Editing a helical minibinder against a Sporocytophaga DUF7793 domain-containing protein

Target sequence: MVEKKMIKNSFFENEFAEFWIEDGILMEVFKPEVTSLTPQVAKRVIEDRLKVSNGVTMPLFVDFANLKSVDNETRRLFSSAHSLQYISASAFLMHSYVAFYGGRLYLLLDKPKVKTELFRTKSRAIEWLNAHKK

Starting binder sequence: MEEEKEEEIEEIERQLKELKEVLKIFSKQYRLMISAIELLMEEIEKETDNPDDDEEYKEAKEDKKFYKKQYKDIVKDASEKIKKYKKKLKKLRK

A model of the two together, with the target as the first chain:
Amino acid sequence: MVEKKMIKNSFFENEFAEFWIEDGILMEVFKPEVTSLTPQVAKRVIEDRLKVSNGVTMPLFVDFANLKSVDNETRRLFSSAHSLQYISASAFLMHSYVAFYGGRLYLLLDKPKVKTELFRTKSRAIEWLNAHKK
Amino acid sequence: MEEEKEEEIEEIERQLKELKEVLKIFSKQYRLMISAIELLMEEIEKETDNPDDDEEYKEAKEDKKFYKKQYKDIVKDASEKIKKYKKKLKKLRK
Repeated sequence: MVEKKMIKNSFFENEFAEFWIEDGILMEVFKPEVTSLTPQVAKRVIEDRLKVSNGVTMPLFVDFANLKSVDNETRRLFSSAHSLQYISASAFLMHSYVAFYGGRLYLLLDKPKVKTELFRTKSRAIEWLNAHKK
Repeated sequence: MEEEKEEEIEEIERQLKELKEVLKIFSKQYRLMISAIELLMEEIEKETDNPDDDEEYKEAKEDKKFYKKQYKDIVKDASEKIKKYKKKLKKLRK
């Protein structure tokens, strides 16, 4: 029997982000103090996300919080086949218009293998992911 | 054959138009953000004898430097992609 509160399945956190599964969507939420990522940090986030996936393919929601930008190596790691191997679709929450349109440019420049869309609100991102579940 | 070529031209034109439109909006948003950072820095300069010792000023200065580099890099990559699309269109047209 599930508790009254929303239950976060498979919760995990490291120094940079929180991960859990909510209604069949893998949630990845960066902590507010994280404003930049290095390739080494990106590898940690990817490996910990893969542990939470546990070989199950599902949609991914990412809230970048206060992350300003990432360098090209870090972006390449997140878009790699290894990183995306259990992700059916991705929705990214962007907290500023500069981040949103910057992300749009990167998607136009280097289209990911997994269907990816950007949003300014969590509710629209989740709605879109639910529509792209199988 | 001619239909397949025309469809490819239309797709590239669509991608080129979207890329140009998004780049224009991004540039506008970037300029607005930089202006806001500069206004904050100016306000601190008026209130502080040693702005370089102010933590908020130091952070704003680093943010401005970071975002200027980001802008330069992404505009360069977008400009290169626009050039490639234009070259491809030229080859596909008689």

The site centred on a largely nonpolar helical stretch of the target, from Tyr97 to Leu109, followed by Asp110. Nearby lay the target loop from Lys68 to Asp71, along with Asn72 and Arg75. The 94-residue binder covered this surface with two helices. All structures and changes in binding described here were computed, and none was measured. Each design was made from the best one so far, called the template, which at first was the starting binder.

The first design was V22L+I25T+M33W+A78F. On the binder's first helix, Val22 touched target Arg104, Leu105 and Leu108, Ile25 touched target Tyr101, and Met33 touched target Val98. On its second, Ala78 grazed target Leu109. Predicted binding went sharply downward. No reliable bound structure emerged, so crowding by the larger side chains was only a possible cause.

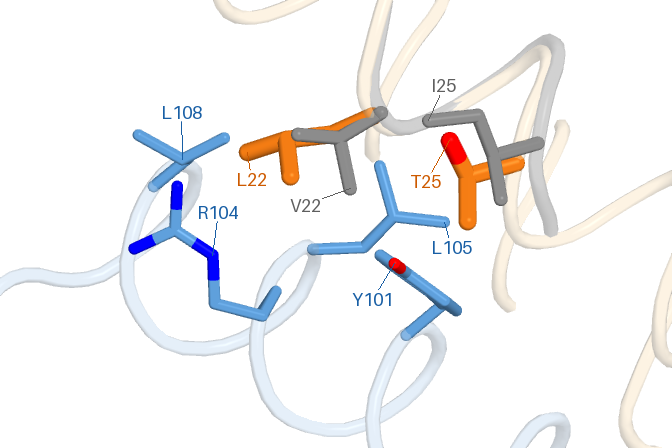
V22L+I25T laid onto the template's pose near target Tyr101, Arg104, Leu105 and Leu108, with old side chains gray, new ones orange and target residues blue. The close-ups each come from a single predicted structure, whose polar contacts are dashed; the discussion ignores those that don't recur across predictions.

Q15M+V22I+A78L revisited binder Val22 and Ala78 and changed first-helix Gln15, which had no lasting contact. Relative to the template, this was predicted to be a far poorer binder. It could not be placed with confidence. Both designs so far had enlarged positions 22 and 78, suggesting limited room at one or both.

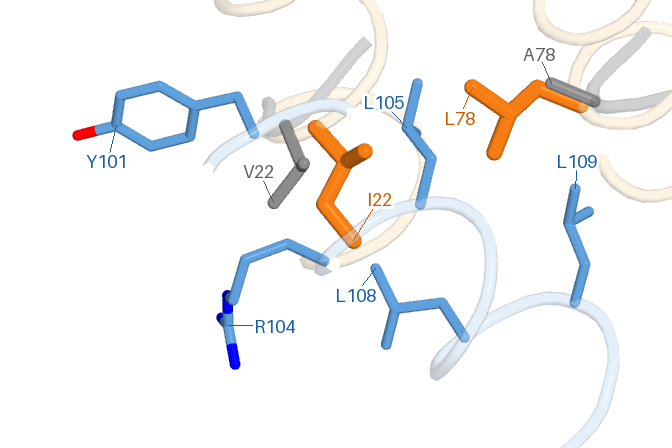
V22I+A78L laid onto the template's pose near target Arg104, Leu105, Leu108 and Leu109.

L19Y+L23Y+I25V+A78F included two first-helix leucines, Leu19 against target Leu108 and Leu23 against target Leu105. Its affinity was estimated to be far lower than the template's. The binding geometry was uncertain, though bulky aromatic rings may have fitted poorly among the target's leucines.

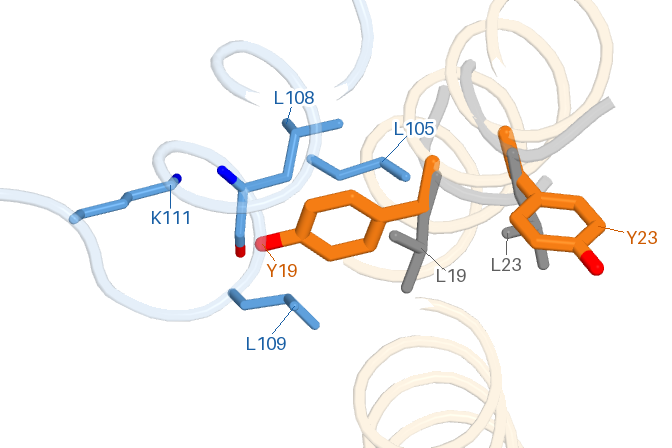
L19Y+L23Y laid onto the template's pose near target Leu105, Leu108 and Leu109.

I25L+Y71K+I74L changed binder Ile25 and two second-helix residues: Tyr71, which had no steady partner, and Ile74, which lay against target Gly102, Leu105 and Tyr106. Computed binding came out about equal, and the template was kept. Binder Leu25 still met target Tyr101, while Leu74 kept target Leu105 and Tyr106 but left Gly102. Leucine, as large and nonpolar as isoleucine, apparently served at both positions.

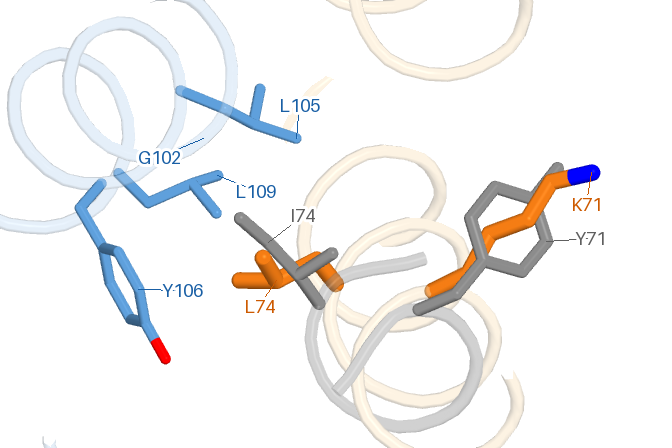
I74L+Y71K with target Gly102, Leu105, Tyr106 and Leu109.

L19T+I25N+Q29M replaced the binder's Leu19 and Ile25, partners of target Leu108 and Tyr101, and first-helix Gln29, which rested on target Tyr97 and Val98. The edits were predicted to weaken binding greatly. No dependable complex resulted. Small polar side chains at 19 and 25 would plausibly cover less of the target's nonpolar surface.

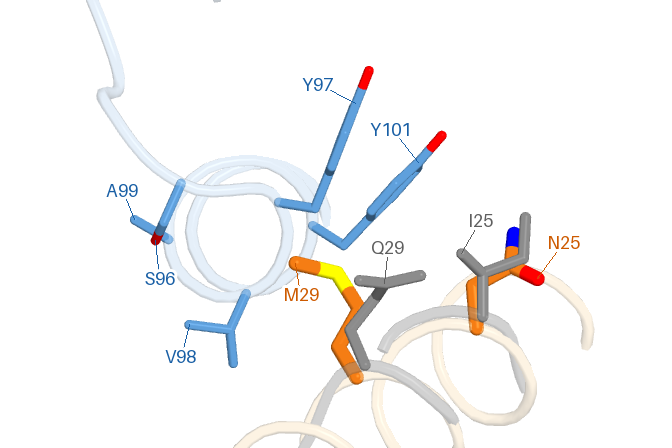
Q29M+I25N laid onto the template's pose near target Tyr97, Val98 and Tyr101.

In E2V+E18D+M33L+I74L, the newly edited first-helix residues were Glu2, without a regular contact, and Glu18, which formed a salt bridge with target Arg104 and touched target Leu108. By prediction, this design might well bind just as before, and it was not adopted. Binder Leu33 kept target Val98, while the shorter Asp18 lost the bridge, which therefore seemed dispensable.

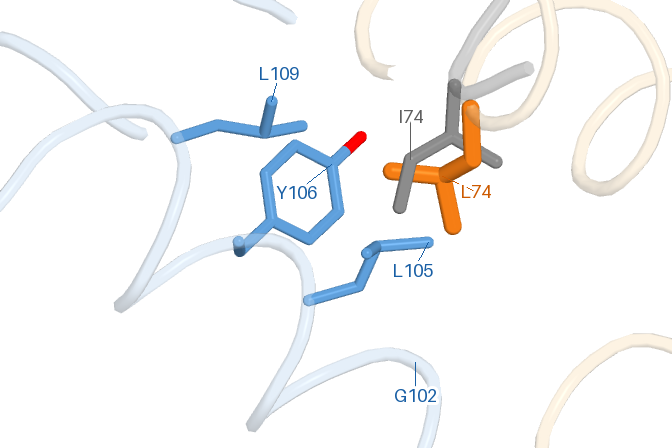
I74L with target Gly102, Leu105, Tyr106 and Leu109.

L23P+D77L+A78L altered binder Leu23, on target Leu105, and second-helix Asp77 and Ala78, both at the fringe of target Leu109. The predicted direction of binding was steeply downward. The new contacts could not be trusted. Proline lacks the backbone hydrogen that a helix needs and may have distorted the first helix, although position 78 had also grown again.

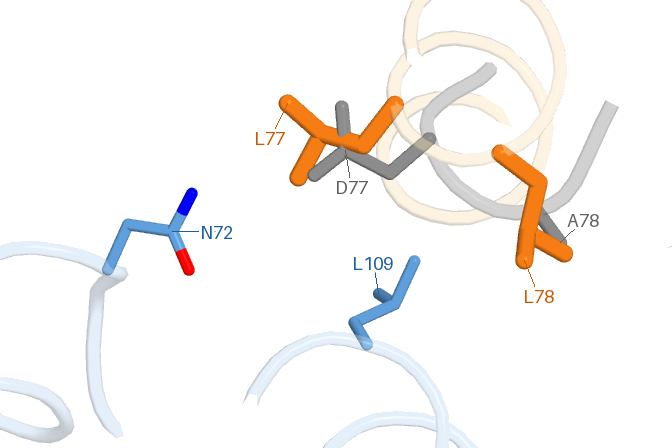
D77L+A78L with target Asn72 and Leu109.

L23S+F26N+Q70N changed binder Leu23 along with Phe26, whose ring reached from the first helix across target Val98, Tyr101, Gly102 and Leu105, and second-helix Gln70, hydrogen-bonded to target Ser69. The model rated it a much poorer binder than the template and gave no clear placement. Glycine leaves a hollow on a helix that a ring can cover, so losing binder Phe26 was a likely contributor.

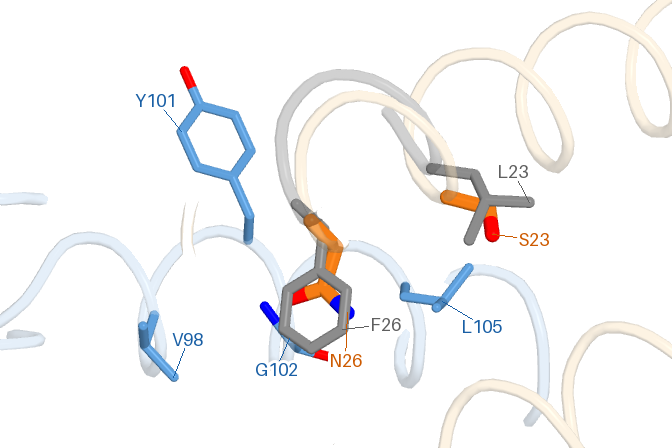
F26N+L23S with target Val98, Tyr101, Gly102 and Leu105.

Q29F+Y30E+D63N replaced binder Gln29, its neighbour Tyr30, which brushed target Val98, and second-helix Asp63, salt-bridged to target Lys68. Estimated affinity was lower than the template's. Binder Phe29 met target Tyr97 and Tyr101 but left Val98, and Asn63 formed a hydrogen bond in place of the bridge. The shifted packing, or the charge of binder Glu30 beside nonpolar target Val98, may have been responsible.

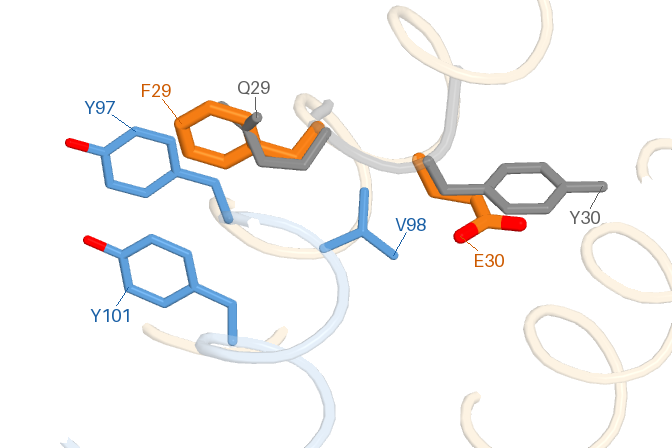
Q29F+Y30E with target Tyr97, Val98 and Tyr101.

L19D+F66Q+D77E+K81R returned to binder Leu19 and Asp77 and added two second-helix positions: Phe66, against target Lys68 and Ser69, and Lys81, against target Leu109. Modelled binding came out far weaker than for the template. With no credible complex to inspect, one reasonable suspect was the carboxylate placed where leucine had met target Leu108.

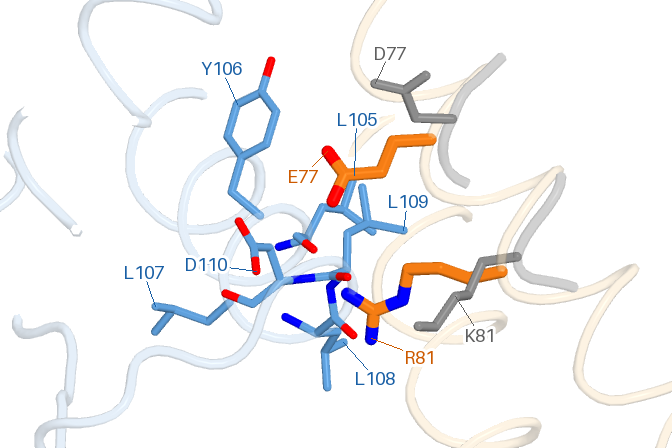
D77E+K81R laid onto the template's pose near target Leu108, Leu109 and Asp110.

V22M+L23V+F26Y+Q29L reworked the first-helix face that covered the target from Tyr97 to Leu108. The edits weakened predicted binding. Binder Met22 additionally reached target Tyr101, Tyr26 lost target Val98 and Tyr101, and Leu29 traded target Val98 for Tyr101. The bridge from binder Glu18 to target Arg104 also disappeared. The longer methionine may have displaced its neighbours.

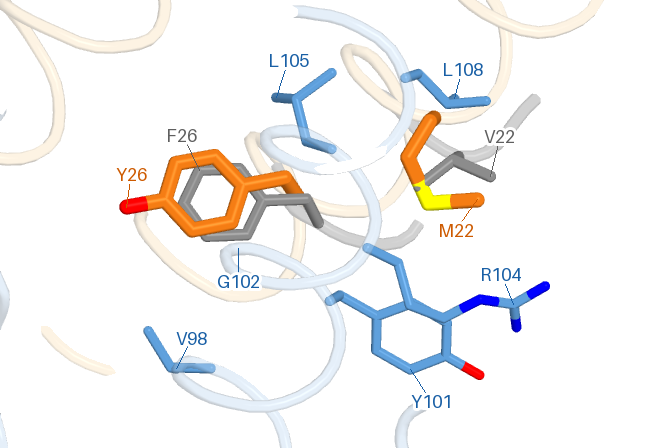
V22M+F26Y with target Val98, Tyr101, Gly102, Arg104, Leu105 and Leu108.

E18D+L19V+I25T+F26I shrank four binder side chains that lay along the target helix between Val98 and Leu108. The prediction was that it might well bind far less avidly. Its position on the target was unresolved, and the combined trimming had probably removed too much packing surface.

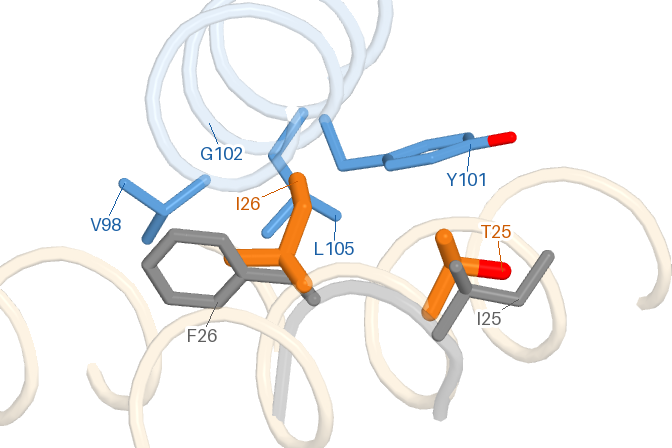
F26I+I25T laid onto the template's pose near target Val98, Tyr101, Gly102 and Leu105.

E18D+F66W+A78Y changed binder Glu18, paired with target Arg104, Phe66, on the target loop, and Ala78, near target Leu109. Computed binding moved far downward, and no convincing arrangement was found. Since E18D had been tolerated earlier, the enlarged side chains at 66 and 78 were the likelier causes.

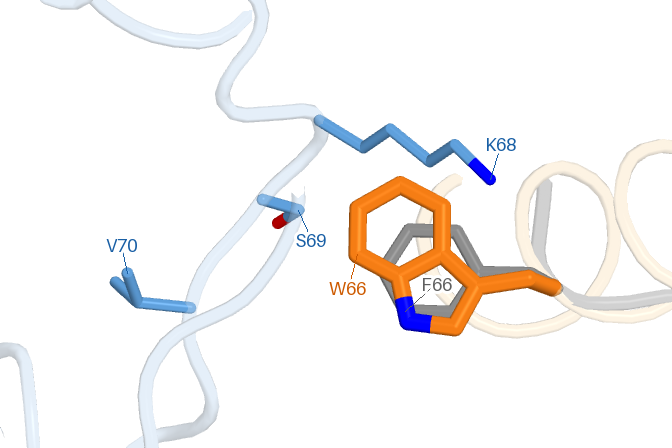
F66W laid onto the template's pose near target Lys68, Ser69 and Val70.

E3L+I74L+D77R+A78S involved first-helix Glu3, with no stable contact, binder Ile74, on the target helix, and binder Asp77 and Ala78, which scarcely reached target Leu109. Relative to the template, it was predicted to be a better binder, and it became the new template with all four edits. Binder Arg77 lay against target Leu109 and formed a salt bridge with target Asp110, while the small Ser78 skimmed target Leu105 and Leu109. Arginine offers both a long stem for packing and a positive tip. As I74L had appeared in designs with unchanged outcomes, D77R was the most plausible contributor, though it was not tested alone.

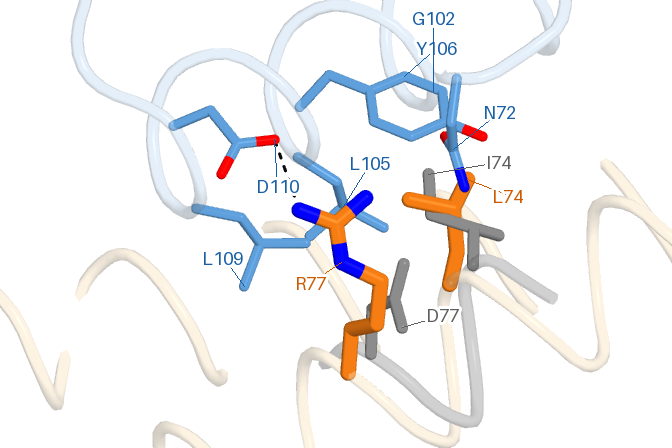
I74L+D77R with target Leu105, Tyr106, Leu109 and Asp110.

V22L+F26Y+Q70R changed binder Val22 and Phe26, both on the target helix, and Gln70, which now only grazed target Tyr106. Affinity was estimated to be lower than the new template's. Binder Arg70 made hydrogen bonds to target Asn72, Tyr106 and the Val70 backbone, but came close to the positive target Arg75. Binder Leu22 reached target Tyr101, and Glu18 again lost its bridge. Charge repulsion or crowding at 22 may have outweighed the added bonds.

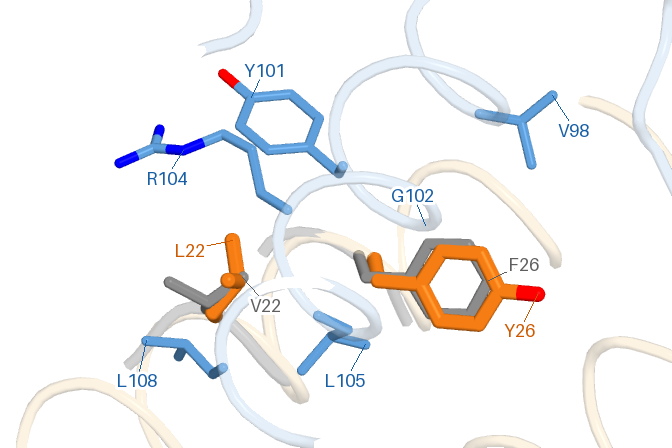
F26Y+V22L with target Val98, Tyr101, Gly102, Arg104, Leu105 and Leu108.

L19R+E59Q+F66H+D73W replaced binder Leu19 and three second-helix residues: Glu59, salt-bridged to target Lys68, Phe66, on target Ser69, and Asp73, lightly touching target Asn72 and Tyr106. Predicted binding came out much weaker, without a trustworthy structure. Every design that replaced binder Leu19 had fared this way, suggesting that its fit against target Leu108 mattered, although other edits were always present.

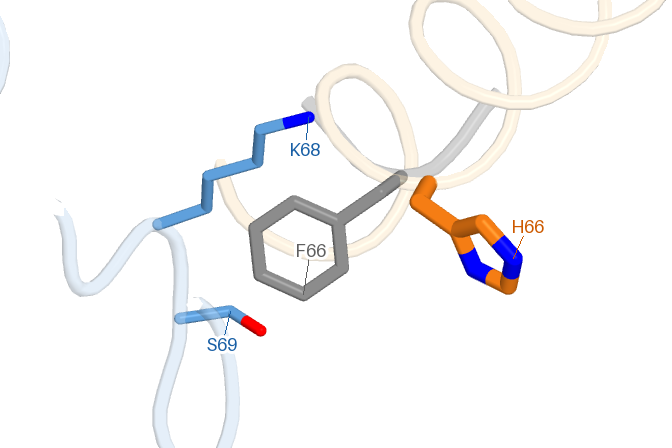
F66H laid onto the template's pose near target Lys68 and Ser69.

I25L+F26Y+F66Y changed binder Ile25, on target Tyr101, Phe26, over target Gly102 and its neighbours, and Phe66, on target Ser69. The edits left modelled binding essentially unchanged and were not carried forward. Each new side chain kept the old partners, and binder Gln29 gained target Tyr101. Both rings apparently had room for a hydroxyl, making F26Y a less likely cause of the earlier losses.

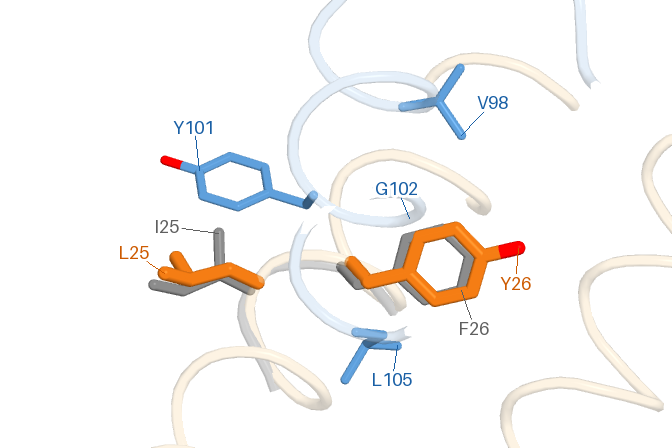
F26Y+I25L with target Val98, Tyr101, Gly102 and Leu105.

I25L+E47N+D63N altered binder Ile25 again, first-helix Glu47, which had no persistent contact, and Asp63, which lay against target Lys68 in a salt bridge. By prediction, this design might well bind more avidly, and it became the template with all three edits. Binder Leu25 kept target Tyr101, binder Gln29 gained it, and Asn63 had no steady contact. The contacts did not explain the improvement, since the same gain had accompanied I25L before without benefit.

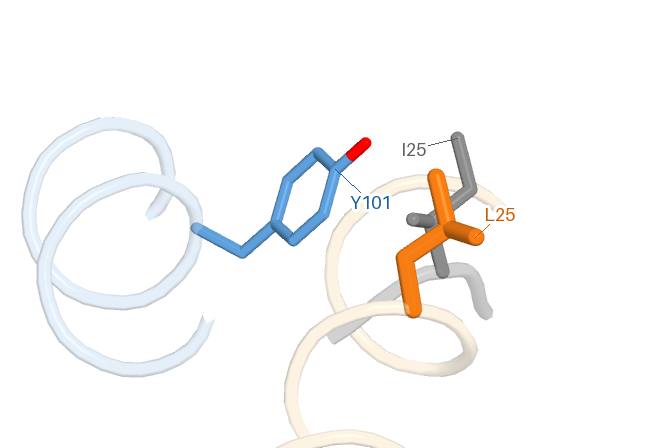
I25L with target Tyr101.

I12T+Q29S+F66Y replaced first-helix Ile12, without a regular partner, binder Gln29, on target Tyr97, Val98 and Tyr101, and binder Phe66, now on target Ser69 and Val70. Predicted binding showed no clear movement, so the template stayed. Binder Ser29 lost target Tyr101, Tyr66 shifted to target Ser36, and Arg77 lost its bridge to target Asp110. New packing of binder Met33 on target Lys68 and Leu74 on target Gly102 may have compensated.

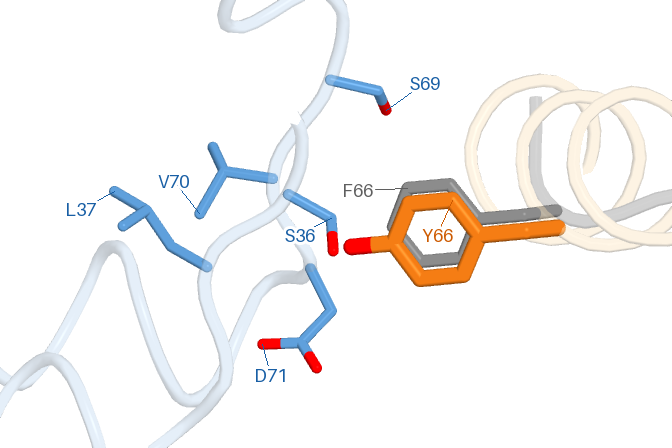
F66Y with target Ser36, Ser69 and Val70.

The best design overall was the starting binder with E3L+I25L+E47N+D63N+I74L+D77R+A78S. It was predicted to bind far better than the start, and its interface was modelled with confidence.

Final binder sequence: MELEKEEEIEEIERQLKELKEVLKLFSKQYRLMISAIELLMEEIEKNTDNPDDDEEYKEAKENKKFYKKQYKDLVKRSSEKIKKYKKKLKKLRK

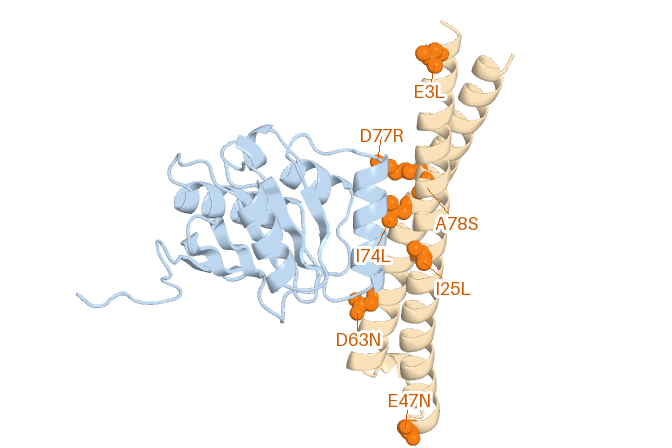
The final complex, with the target pale blue, the binder pale orange and the side chains that differ from the start as orange spheres.

The predictions favored a closely fitted nonpolar face against the target helix. On the binder's first helix, this meant Leu19 on target Leu108, Leu23 on target Leu105, a compact Val22 touching both, Leu25 on target Tyr101, and an aromatic ring at 26 over target Gly102. Binder Gln29 and Met33 covered the end near target Val98, with serine and leucine respectively tolerated. On the second helix, they favored phenylalanine or tyrosine at 66, leucine or isoleucine at 74 against target Leu105 and Tyr106, arginine at 77 beside target Leu109 and Asp110, and a small residue at 78. The salt bridges from binder positions 18 and 63 appeared dispensable.

Because edits always came in groups, the things to avoid were inferences too. The predictions disfavored designs that replaced binder Leu19 or Leu23, enlarged positions 22 or 78, shrank 25 or 26, put large nonpolar residues at 29, or placed a positive charge at 70 near target Arg75.